The surface that this binder covers is largely helical and mixed in character. At its centre, the target's K99, L100, M103, H134, T137 and L138 offer a greasy floor interrupted by polar and basic groups. To one side lie I130 and the lysine K129, with the acidic D88 nearby. To the other lie the serine S111 and a loop bearing two aspartates, D107 and D108. The target is the dUTPase of Fructilactobacillus fructivorans, an enzyme that breaks down dUTP and so helps keep uracil out of DNA. Every structure and every effect on binding described here is computed by a structure prediction model; none is measured.

Target sequence: MNISKMVSDTVNLYRQLDAKDQKIWKPGTHVSSSYVSLNIHMSELAKSSGMLKTDITVPSGNRDYQLENYVKTLRDFLLIANLQSWTDIIDVDEQTLNKLSAMKKTDDLNSLYLSMLNMLLKSYYEKSKIGYKHAWTLFLKFGIVDLGFQAEEITDKFDEMIQNDLNTVLDNH

The binder is a minibinder of 81 residues that meets this surface with two helices. In the starting design, helix 1 lays L21, F22, F24 and I25 over the central floor, while D18 pairs with the target's K133 and R36 with its two loop aspartates. Helix 2 sets E63 and M66 against I130, E70 against K129 and K73 against D88.

Starting binder sequence: HDDEDDDEIDELLEDAYDMLLFAFIAIQLELNRRRRKGGDGDDNNEIIRAMEKILEILEELLELFMEIIEARKRARRARRQ

Modelled complex:
């Protein structure tokens, strides 16, 4: 998993989207908008993970849909890190991924989700670099350990979705 | 040689930060599990209080390590200018 490349690809995609929509960001509004987007995609990821165990929730036996939601959330994390100049704290090497993979599955996914949300809100309101790295680390653990995604399948899905979205942007008249 | 020594120290500091963060997360998740069980066991309550103290210490260490890492990055940038 090459975080630096993923940041570059994400930034390029959103730059193309902004240019197509003729979007000009007022100061601070790009960051706040990206945090709202992250919250929306985190909520969709949580719903698709089955952690809420309700009869109304359609059982998602669809691992690919879970992985799509994970990658949408991942892209928001990468964009925010770029906007805040925090790309240094989200870099992940093979040793770190191996340590993450050895962590125990979470018994209480609701608590993990609320911890991510709390740390993200601290990172937004308090400009907490520590809070962002904490939320990021929980997010990686959630995907790799709790949802069981391999780093390679996250990378492959990320590359697929980037390419599909770039094609969509370029195909619109 | 200063750049090689600085790179090794910075890598050690970042590795130490990550180890503390993993320990924090592991203890935090176990604490949440124990609180959810909510039993009236006195031993469980003592363990919860001990884990809360450990998390408090780890949080302080994480803040200290991040401060050192950031201060060293500022110092390295100043030397290269």
């Amino acid at each position: 998993m090459n975080i630096s490349k993923m940041v570059s690809d994400t930034v390029n995609l959103y730059r193309q989207l902004d240019a197509k929509d003729q979007k000009i960001w007022k100061p601070g509004t790009h960051v706040s908008s990206s945090y709202v987007s992250l919250n929306i995609h985190m909520s969709e990821l949580a719903k698709s993970s089955g952690m809420l165990k309700t009869d109304i929730t359609v059982p998602s036996g669809n691992r690919d849909y879970q992985l799509e939601n994970y990658v949408k959330t991942l892209r928001d994390f990468l964009l925010i890190a770029n906007l805040q100049s925090w790309t240094d704290i989200i870099d992940v090497d093979e040793q770190t991924l191996n340590k993450l993979s050895a962590m125990k599955k979470t018994d209480d996914l609701n608590s993990l989700y609320l911890s991510m949300l709390n740390m993200l809100l601290k990172s937004y309101y308090e400009k907490s670099k520590i809070g962002y790295k904490h939320a990021w680390t929980l997010f990686l653990k959630f995907g790799i350990v709790d949802l069981g995604f391999q780093a390679e399948e996250i990378t492959d899905k990320f590359d697929e979705m980037i390419q599909n979205d770039l094609n969509t942007v370029l195909d619109n008249h | 040689h200063d750049d090689e020594d600085d790179d090794e120290i910075d890598e050690l500091l970042e590795d130490a930060y990550d180890m503390l963060l993993f320990a924090f997360i592991a203890i935090q998740l176990e604490l949440n599990r124990r609180r959810r069980k909510g039993g009236d066991g006195d031993d469980n309550n003592e363990i919860i209080r001990a884990m809360e103290k450990i998390l408090e210490i780890l949080e302080e260490l994480l803040e200290l390590f991040m401060e050192i890492i950031e201060a060293r990055k500022r110092a390295r940038r100043a030397r290269r200018q």

The first design carries F22Y+I25L, two mutations in the middle of helix 1. In the parent, F22 lies against the target's T96, K99, L100 and T137, and I25 against M103, H134, T137 and L138. The predicted effect of F22Y+I25L is strongly unfavorable for binding, and the parent stands. The model no longer places the binder dependably, so no new contacts can be read. One possible reason is that tyrosine brings a polar hydroxyl to a mostly nonpolar contact, but the two mutations are not separated.

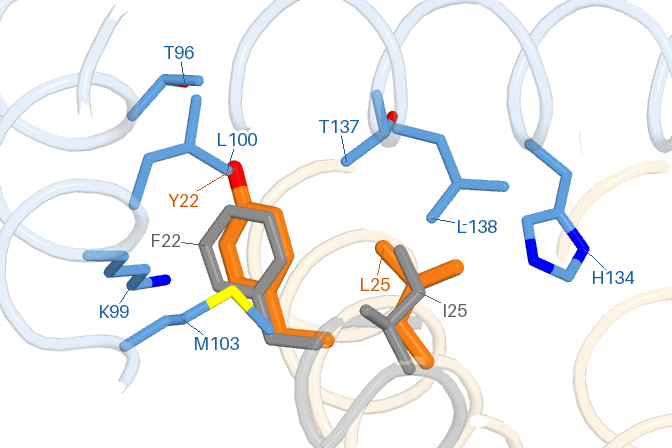
Close-up of F22Y and I25L near the target's T96, K99, L100, M103, H134, T137 and L138, with the old side chains in gray, the new ones in orange and the target's residues in blue. Throughout, dashed lines are the polar contacts of just the one model drawn; only those that persist from model to model count as bonds in the text.

N32Q changes a residue further along helix 1. The parent's N32 rests on the target's S111 and hydrogen-bonds to it. As a result of N32Q, predicted affinity toward the target is gained, and the mutation is carried forward into a new parent. Q32 still rests on S111, but its hydrogen bond now goes to S115. Elsewhere, F22 gives up its contact with T96. Glutamine keeps the amide and adds length, which may help it reach the second serine, though one exchanged hydrogen bond does not fully explain the gain.

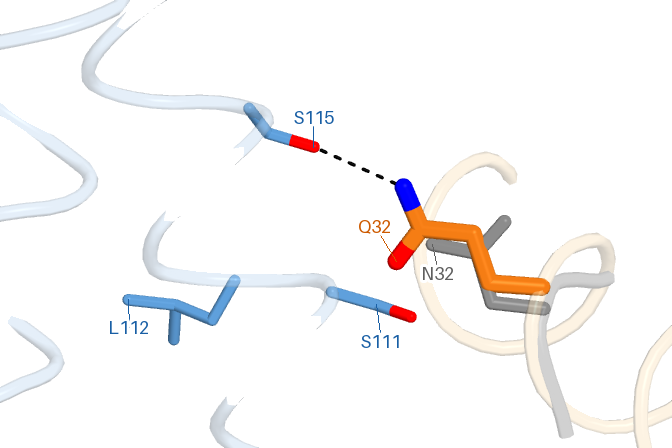
Close-up of N32Q beside the target's S111, L112 and S115.

E70K reverses a charge on helix 2. E70 forms a salt bridge with the target's K129, although it also sits close to the like-charged D88. As long as E70K is included, the binder is expected to underperform the parent by a wide margin, so E70 is kept. K70 makes only marginal contact with K129. The likely reason is charge: a favorable pairing with a lysine is replaced by two positive groups that repel each other. The proximity of D88 does not appear to make up for this.

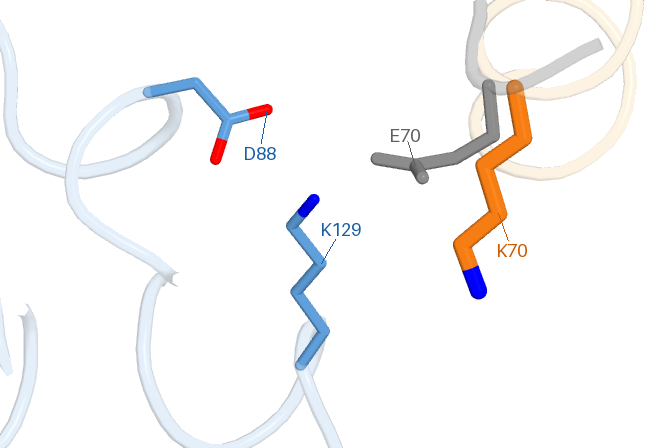
Close-up of E70K beside the target's D88 and K129.

L62S replaces a leucine on helix 2 whose contact with the target is slight, no more than a brush against I130. On this prediction, L62S would make binding much weaker, and the parent is unchanged. S62 touches I130 just as lightly, and the binder's E59 even gains a salt bridge with the target's K122. The listed contacts therefore do not account for the size of the loss. Serine is smaller and more polar than leucine, so a loss of nonpolar burial is a reasonable but unproven inference.

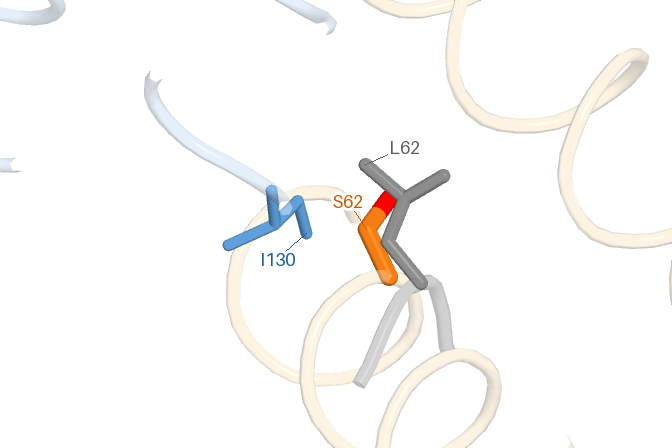
Close-up of L62S beside the target's I130.

L21Y+K73R pairs a mutation on helix 1 with one on helix 2. L21 lies against the target's K133, H134 and T137, and K73 forms a salt bridge with D88. Once L21Y+K73R is introduced, the binder becomes a much weaker one by prediction, and neither mutation is kept. No dependable placement remains from which to read contacts. Since arginine keeps the positive charge of lysine, the bulkier, partly polar tyrosine is perhaps the likelier source of trouble, but the pair leaves this open.

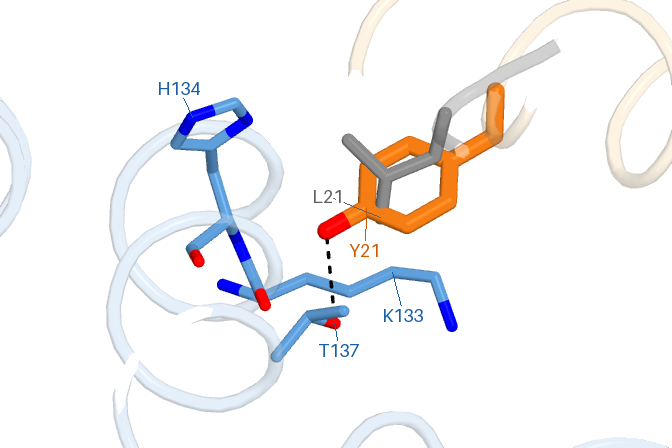
Close-up of L21Y near the target's K133, H134 and T137.

D15R+Y17S falls near the start of helix 1. D15 has no steady contact with the target, while Y17 lies against K133. Carrying D15R+Y17S, the binder forms a predicted interaction with the target that is stronger than that of the parent, and both mutations are carried forward alongside Q32. Neither R15 nor S17 touches the target steadily. The new contacts arise on helix 2, where E59 and E63 form salt bridges with the target's K122 and L62 now rests on I130; R36 loses its salt bridge with D108. The gain may come through a small resettling of the binder, and it cannot be assigned to either mutation.

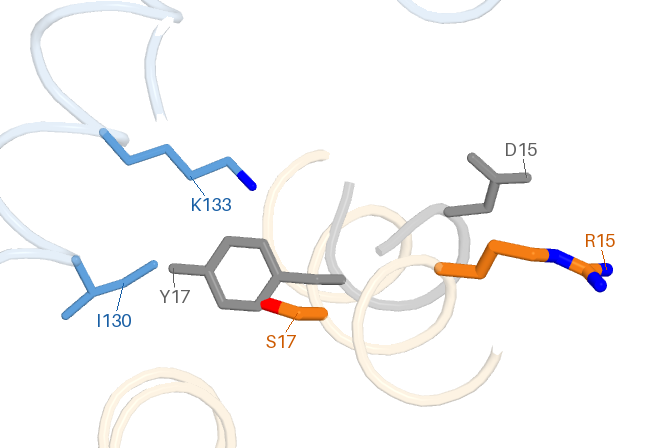
Close-up of Y17S and D15R, with the target's I130 and K133.

L21H+F24H puts two histidines on the central face of helix 1. In the parent, L21 lies against the target's K133 and H134, and F24 against H134. The effect of L21H+F24H is predicted to be strongly unfavorable for binding, and the parent stays as it was. The binder's placement is again undependable. Histidine is more polar than leucine or phenylalanine, and it may suit a surface that already holds a lysine and a histidine poorly. The two positions are not tested apart here.

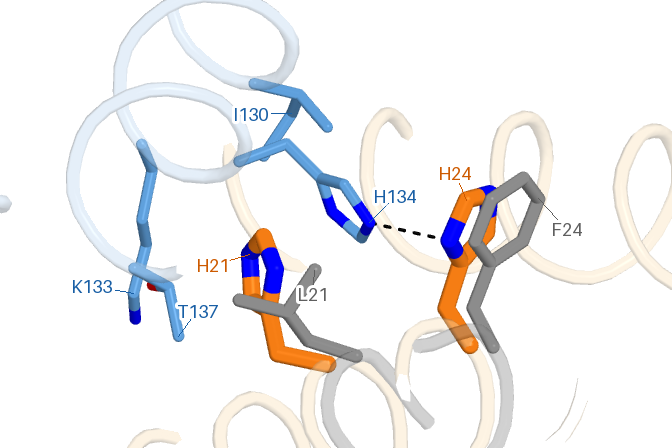
Close-up of L21H and F24H near the target's I130, K133, H134 and T137.

R36N+E59Y touches both helices. R36 lies against the target's D107 and D108 and forms a salt bridge with D107; E59 forms a salt bridge with K122. As a result of R36N+E59Y, predicted affinity is neither gained nor lost, and the parent is retained. N36 keeps only a contact with D108, while Y59 lies across K122 and I130. It may be that the aromatic contact on helix 2 offsets the salt bridges given up, but a balance between two mutations cannot be resolved from the pair alone.

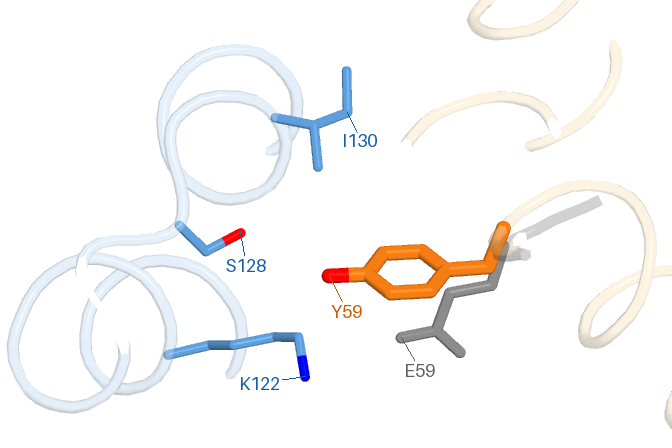
Close-up of E59Y near the target's K122, S128 and I130.

E14Q+L21Q introduces two glutamines into helix 1. E14 has no steady contact with the target; L21 lies against K133 and H134. As long as E14Q+L21Q is included, the binder is predicted to fall far short of the parent, which is kept. The model gives no trustworthy pose. Glutamine at position 21 trades a nonpolar side chain for a polar one of similar length, which is the more plausible cause, given that E14 was not engaged. That remains an inference.

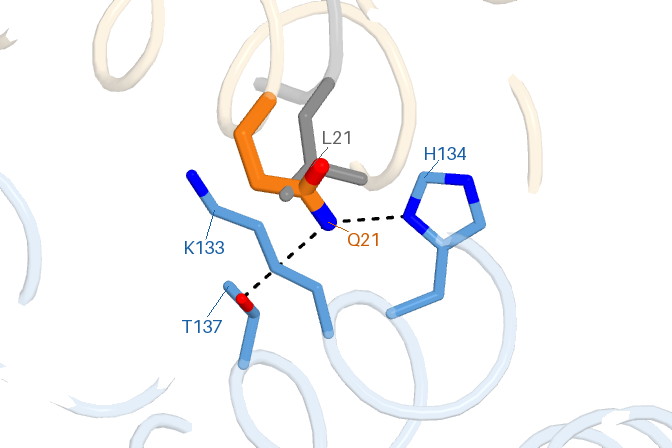
Close-up of L21Q near the target's K133, H134 and T137.

F24A+Q32N trims two side chains on helix 1. F24 lies against the target's H134, and Q32 rests on S111 while hydrogen-bonding to S115. On this prediction, F24A+Q32N would make binding much weaker, and both parent residues remain. A24 scarcely reaches H134. N32, by contrast, retains the contact with S111 and the hydrogen bond to S115. Around them, L21 loses H134, F22 loses T137, and Q28 exchanges its hydrogen bond with H134 for a contact with S115. The loss of aromatic bulk at position 24 is the likelier reason, though the pair does not prove it.

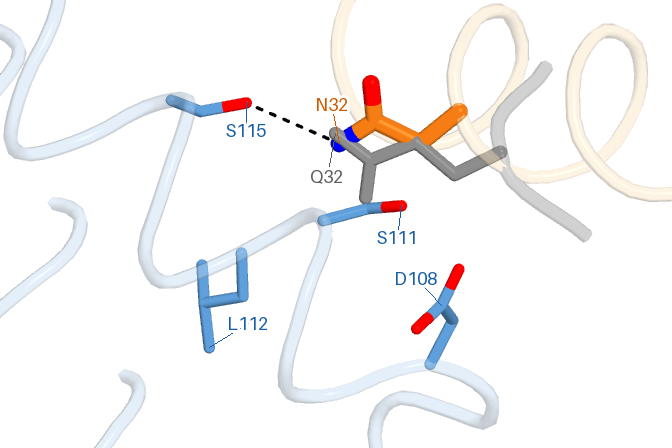
Close-up of Q32N near the target's D108, S111, L112 and S115.

E14K+L21A returns to two positions on helix 1. E14 touches nothing steadily, and L21 lies against the target's K133 and H134. Once E14K+L21A is introduced, the binder becomes, by prediction, neither a tighter nor a weaker one, and the parent is unchanged. K14 now forms a salt bridge with D91 and a hydrogen bond to its backbone, and R15 pairs with D93 and hydrogen-bonds to Q95. A21 keeps only K133, and F22, I25 and Q28 each lose a contact. New charge pairing at the edge may be compensating for lost contact at the centre.

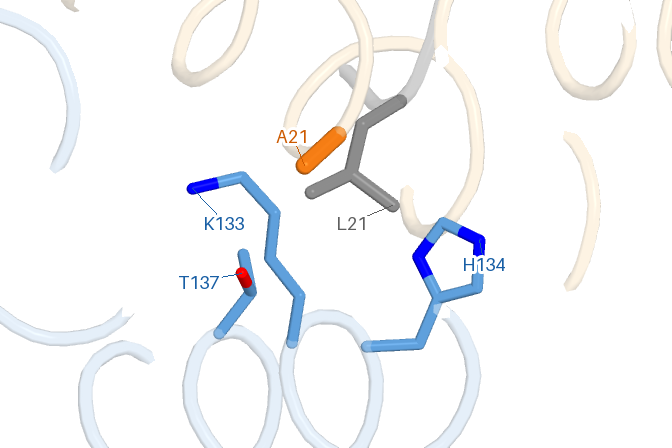
Close-up of L21A near the target's K133, H134 and T137.

A26E places an acidic side chain on helix 1, where A26 only grazes the target's M103. Carrying A26E, the binder is predicted to form an interaction with the target that matches that of the parent, and A26 is kept. E26 makes a fuller contact with M103, and E63 on helix 2 gains a hydrogen bond to S128. A charged group has little to offer a methionine beyond the contact of its carbon chain, which may be why the added contact brings no advantage.

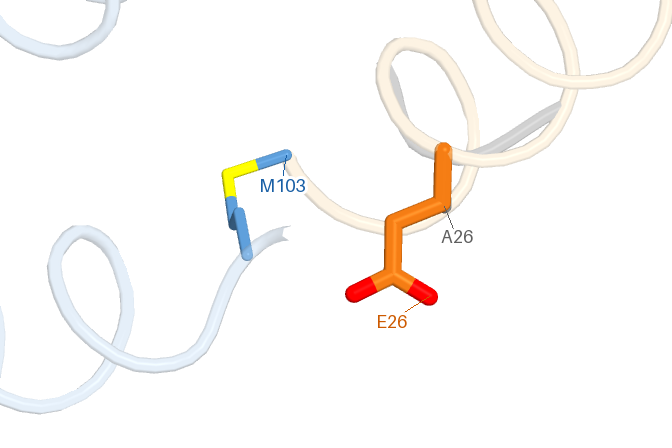
Close-up of A26E beside the target's M103.

F22L+Q28I makes two changes on helix 1. F22 lies against the target's K99, L100, M103 and T137, and Q28 hydrogen-bonds to H134. The effect of F22L+Q28I is predicted to be strongly unfavorable for binding, and neither mutation is carried forward. L22 keeps K99 and L100 but loses M103 and T137; I28 barely meets H134 and cannot hydrogen-bond through its side chain. Hydrogen bonds gained by R15 and D18, to Q95 and T96, do not rescue the design. Smaller bulk and a missing polar partner may both contribute, in unknown shares.

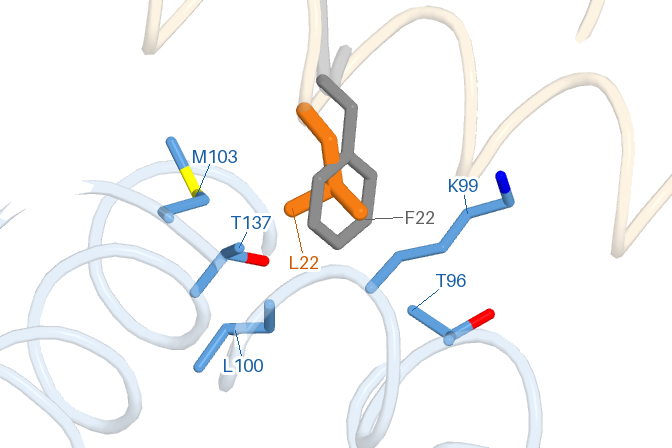
Close-up of F22L near the target's T96, K99, L100, M103 and T137.

I25Y+K73E alters both helices. I25 lies against the target's M103, H134, T137 and L138, while K73 forms a salt bridge with D88 and sits near the like-charged K129. As a result of I25Y+K73E, much predicted affinity is lost, and the parent remains. No dependable contacts can be read. Two causes are plausible: tyrosine may be too large for the space isoleucine fills, and glutamate would face D88 with the same charge. The design does not tell them apart.

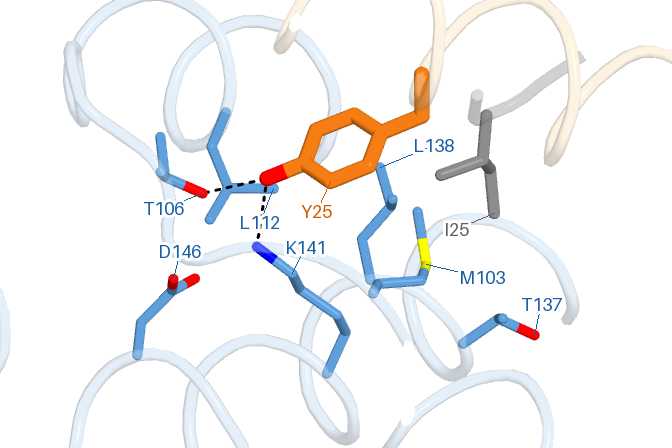
Close-up of I25Y near the target's M103, T106, L112, T137, L138, K141 and D146.

Q32H+E59W again spans both helices. Q32 rests on the target's S111 and hydrogen-bonds to S115; E59 forms a salt bridge with K122. As long as Q32H+E59W is included, the binder is expected to outbind the parent, and both mutations are carried forward. H32 keeps S111 but loses the hydrogen bond to S115. W59 spreads over M119, K122, I130, G131 and H134, while E63 gives up its salt bridge with K122. The broad aromatic contact of tryptophan is the likelier source of the gain, although the two mutations come together.

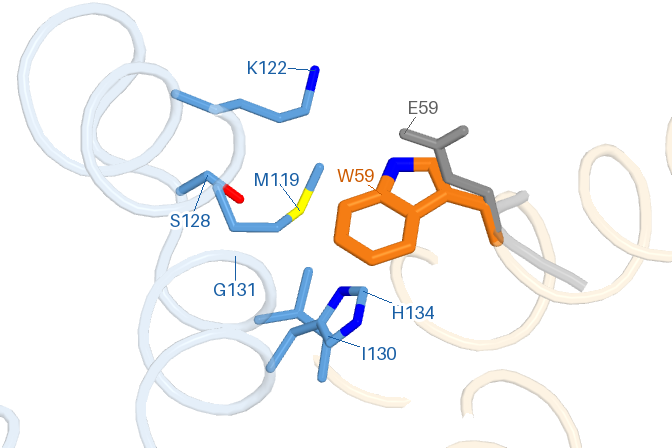
Close-up of E59W near the target's M119, K122, S128, I130, G131 and H134.

F24S is a single mutation on helix 1, where F24 lies against the target's H134. On this prediction, F24S would make binding much weaker, so F24 is retained. S24 still touches H134 and even hydrogen-bonds to it, while I25 loses M103 and R33 and R36 lose contacts with D107. A small polar side chain evidently does not replace a large aromatic one here, and the hydrogen bond does not make good the lost bulk.

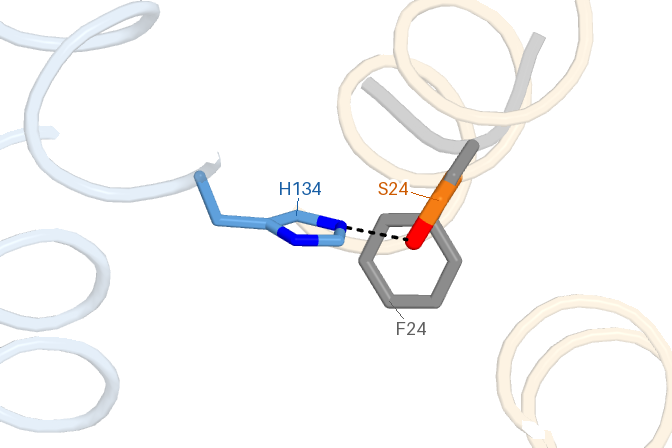
Close-up of F24S beside the target's H134.

The best design overall is therefore the parent that carries D15R, Y17S, N32H and E59W relative to the start. Its predicted binding is far stronger than that of the starting design, and the model places its interface with confidence.

Final binder sequence: HDDEDDDEIDELLERASDMLLFAFIAIQLELHRRRRKGGDGDDNNEIIRAMEKILEILWELLELFMEIIEARKRARRARRQ

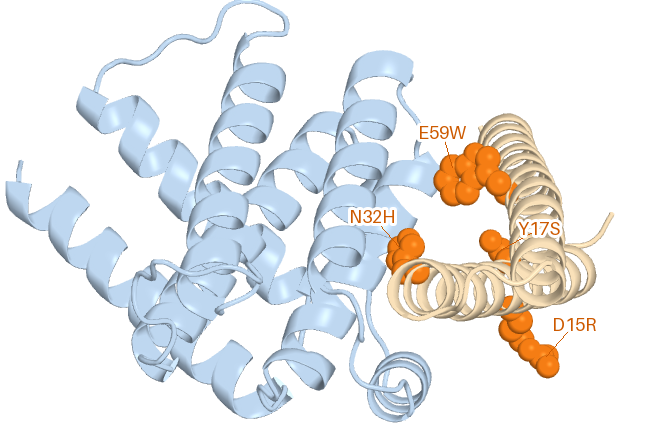
The whole final complex, with the target in pale blue, the binder in pale orange and the side chains that differ from the start as orange spheres.

What the predictions favor, then, is a nonpolar ridge on helix 1 laid over the target's central floor. Position 24 gives the clearest lesson: it wants the bulk of phenylalanine against H134, and serine alone is costly. Positions 22 and 25 seem to want their phenylalanine and isoleucine, although each was changed only in company. Position 21 favors a nonpolar side chain; tyrosine, histidine and glutamine all appear in poor designs, whereas alanine is tolerated when K14 is present.

On helix 2, position 62 should stay leucine, near I130, and position 59 favors a broad aromatic, with tryptophan the most promising, though never tested alone. Charges should answer the target's own: an acid at position 70 for K129, a base at 73 for D88, and, in the final model, D18 for K133 and R36 and K37 for D107. Of these, only E70 is supported by a single mutation. Position 32, over S111, accepts glutamine or histidine, and a glutamate at position 26 neither helps nor harms. The things to avoid are polar or shortened side chains in the central ridge, and a positive charge set against K129.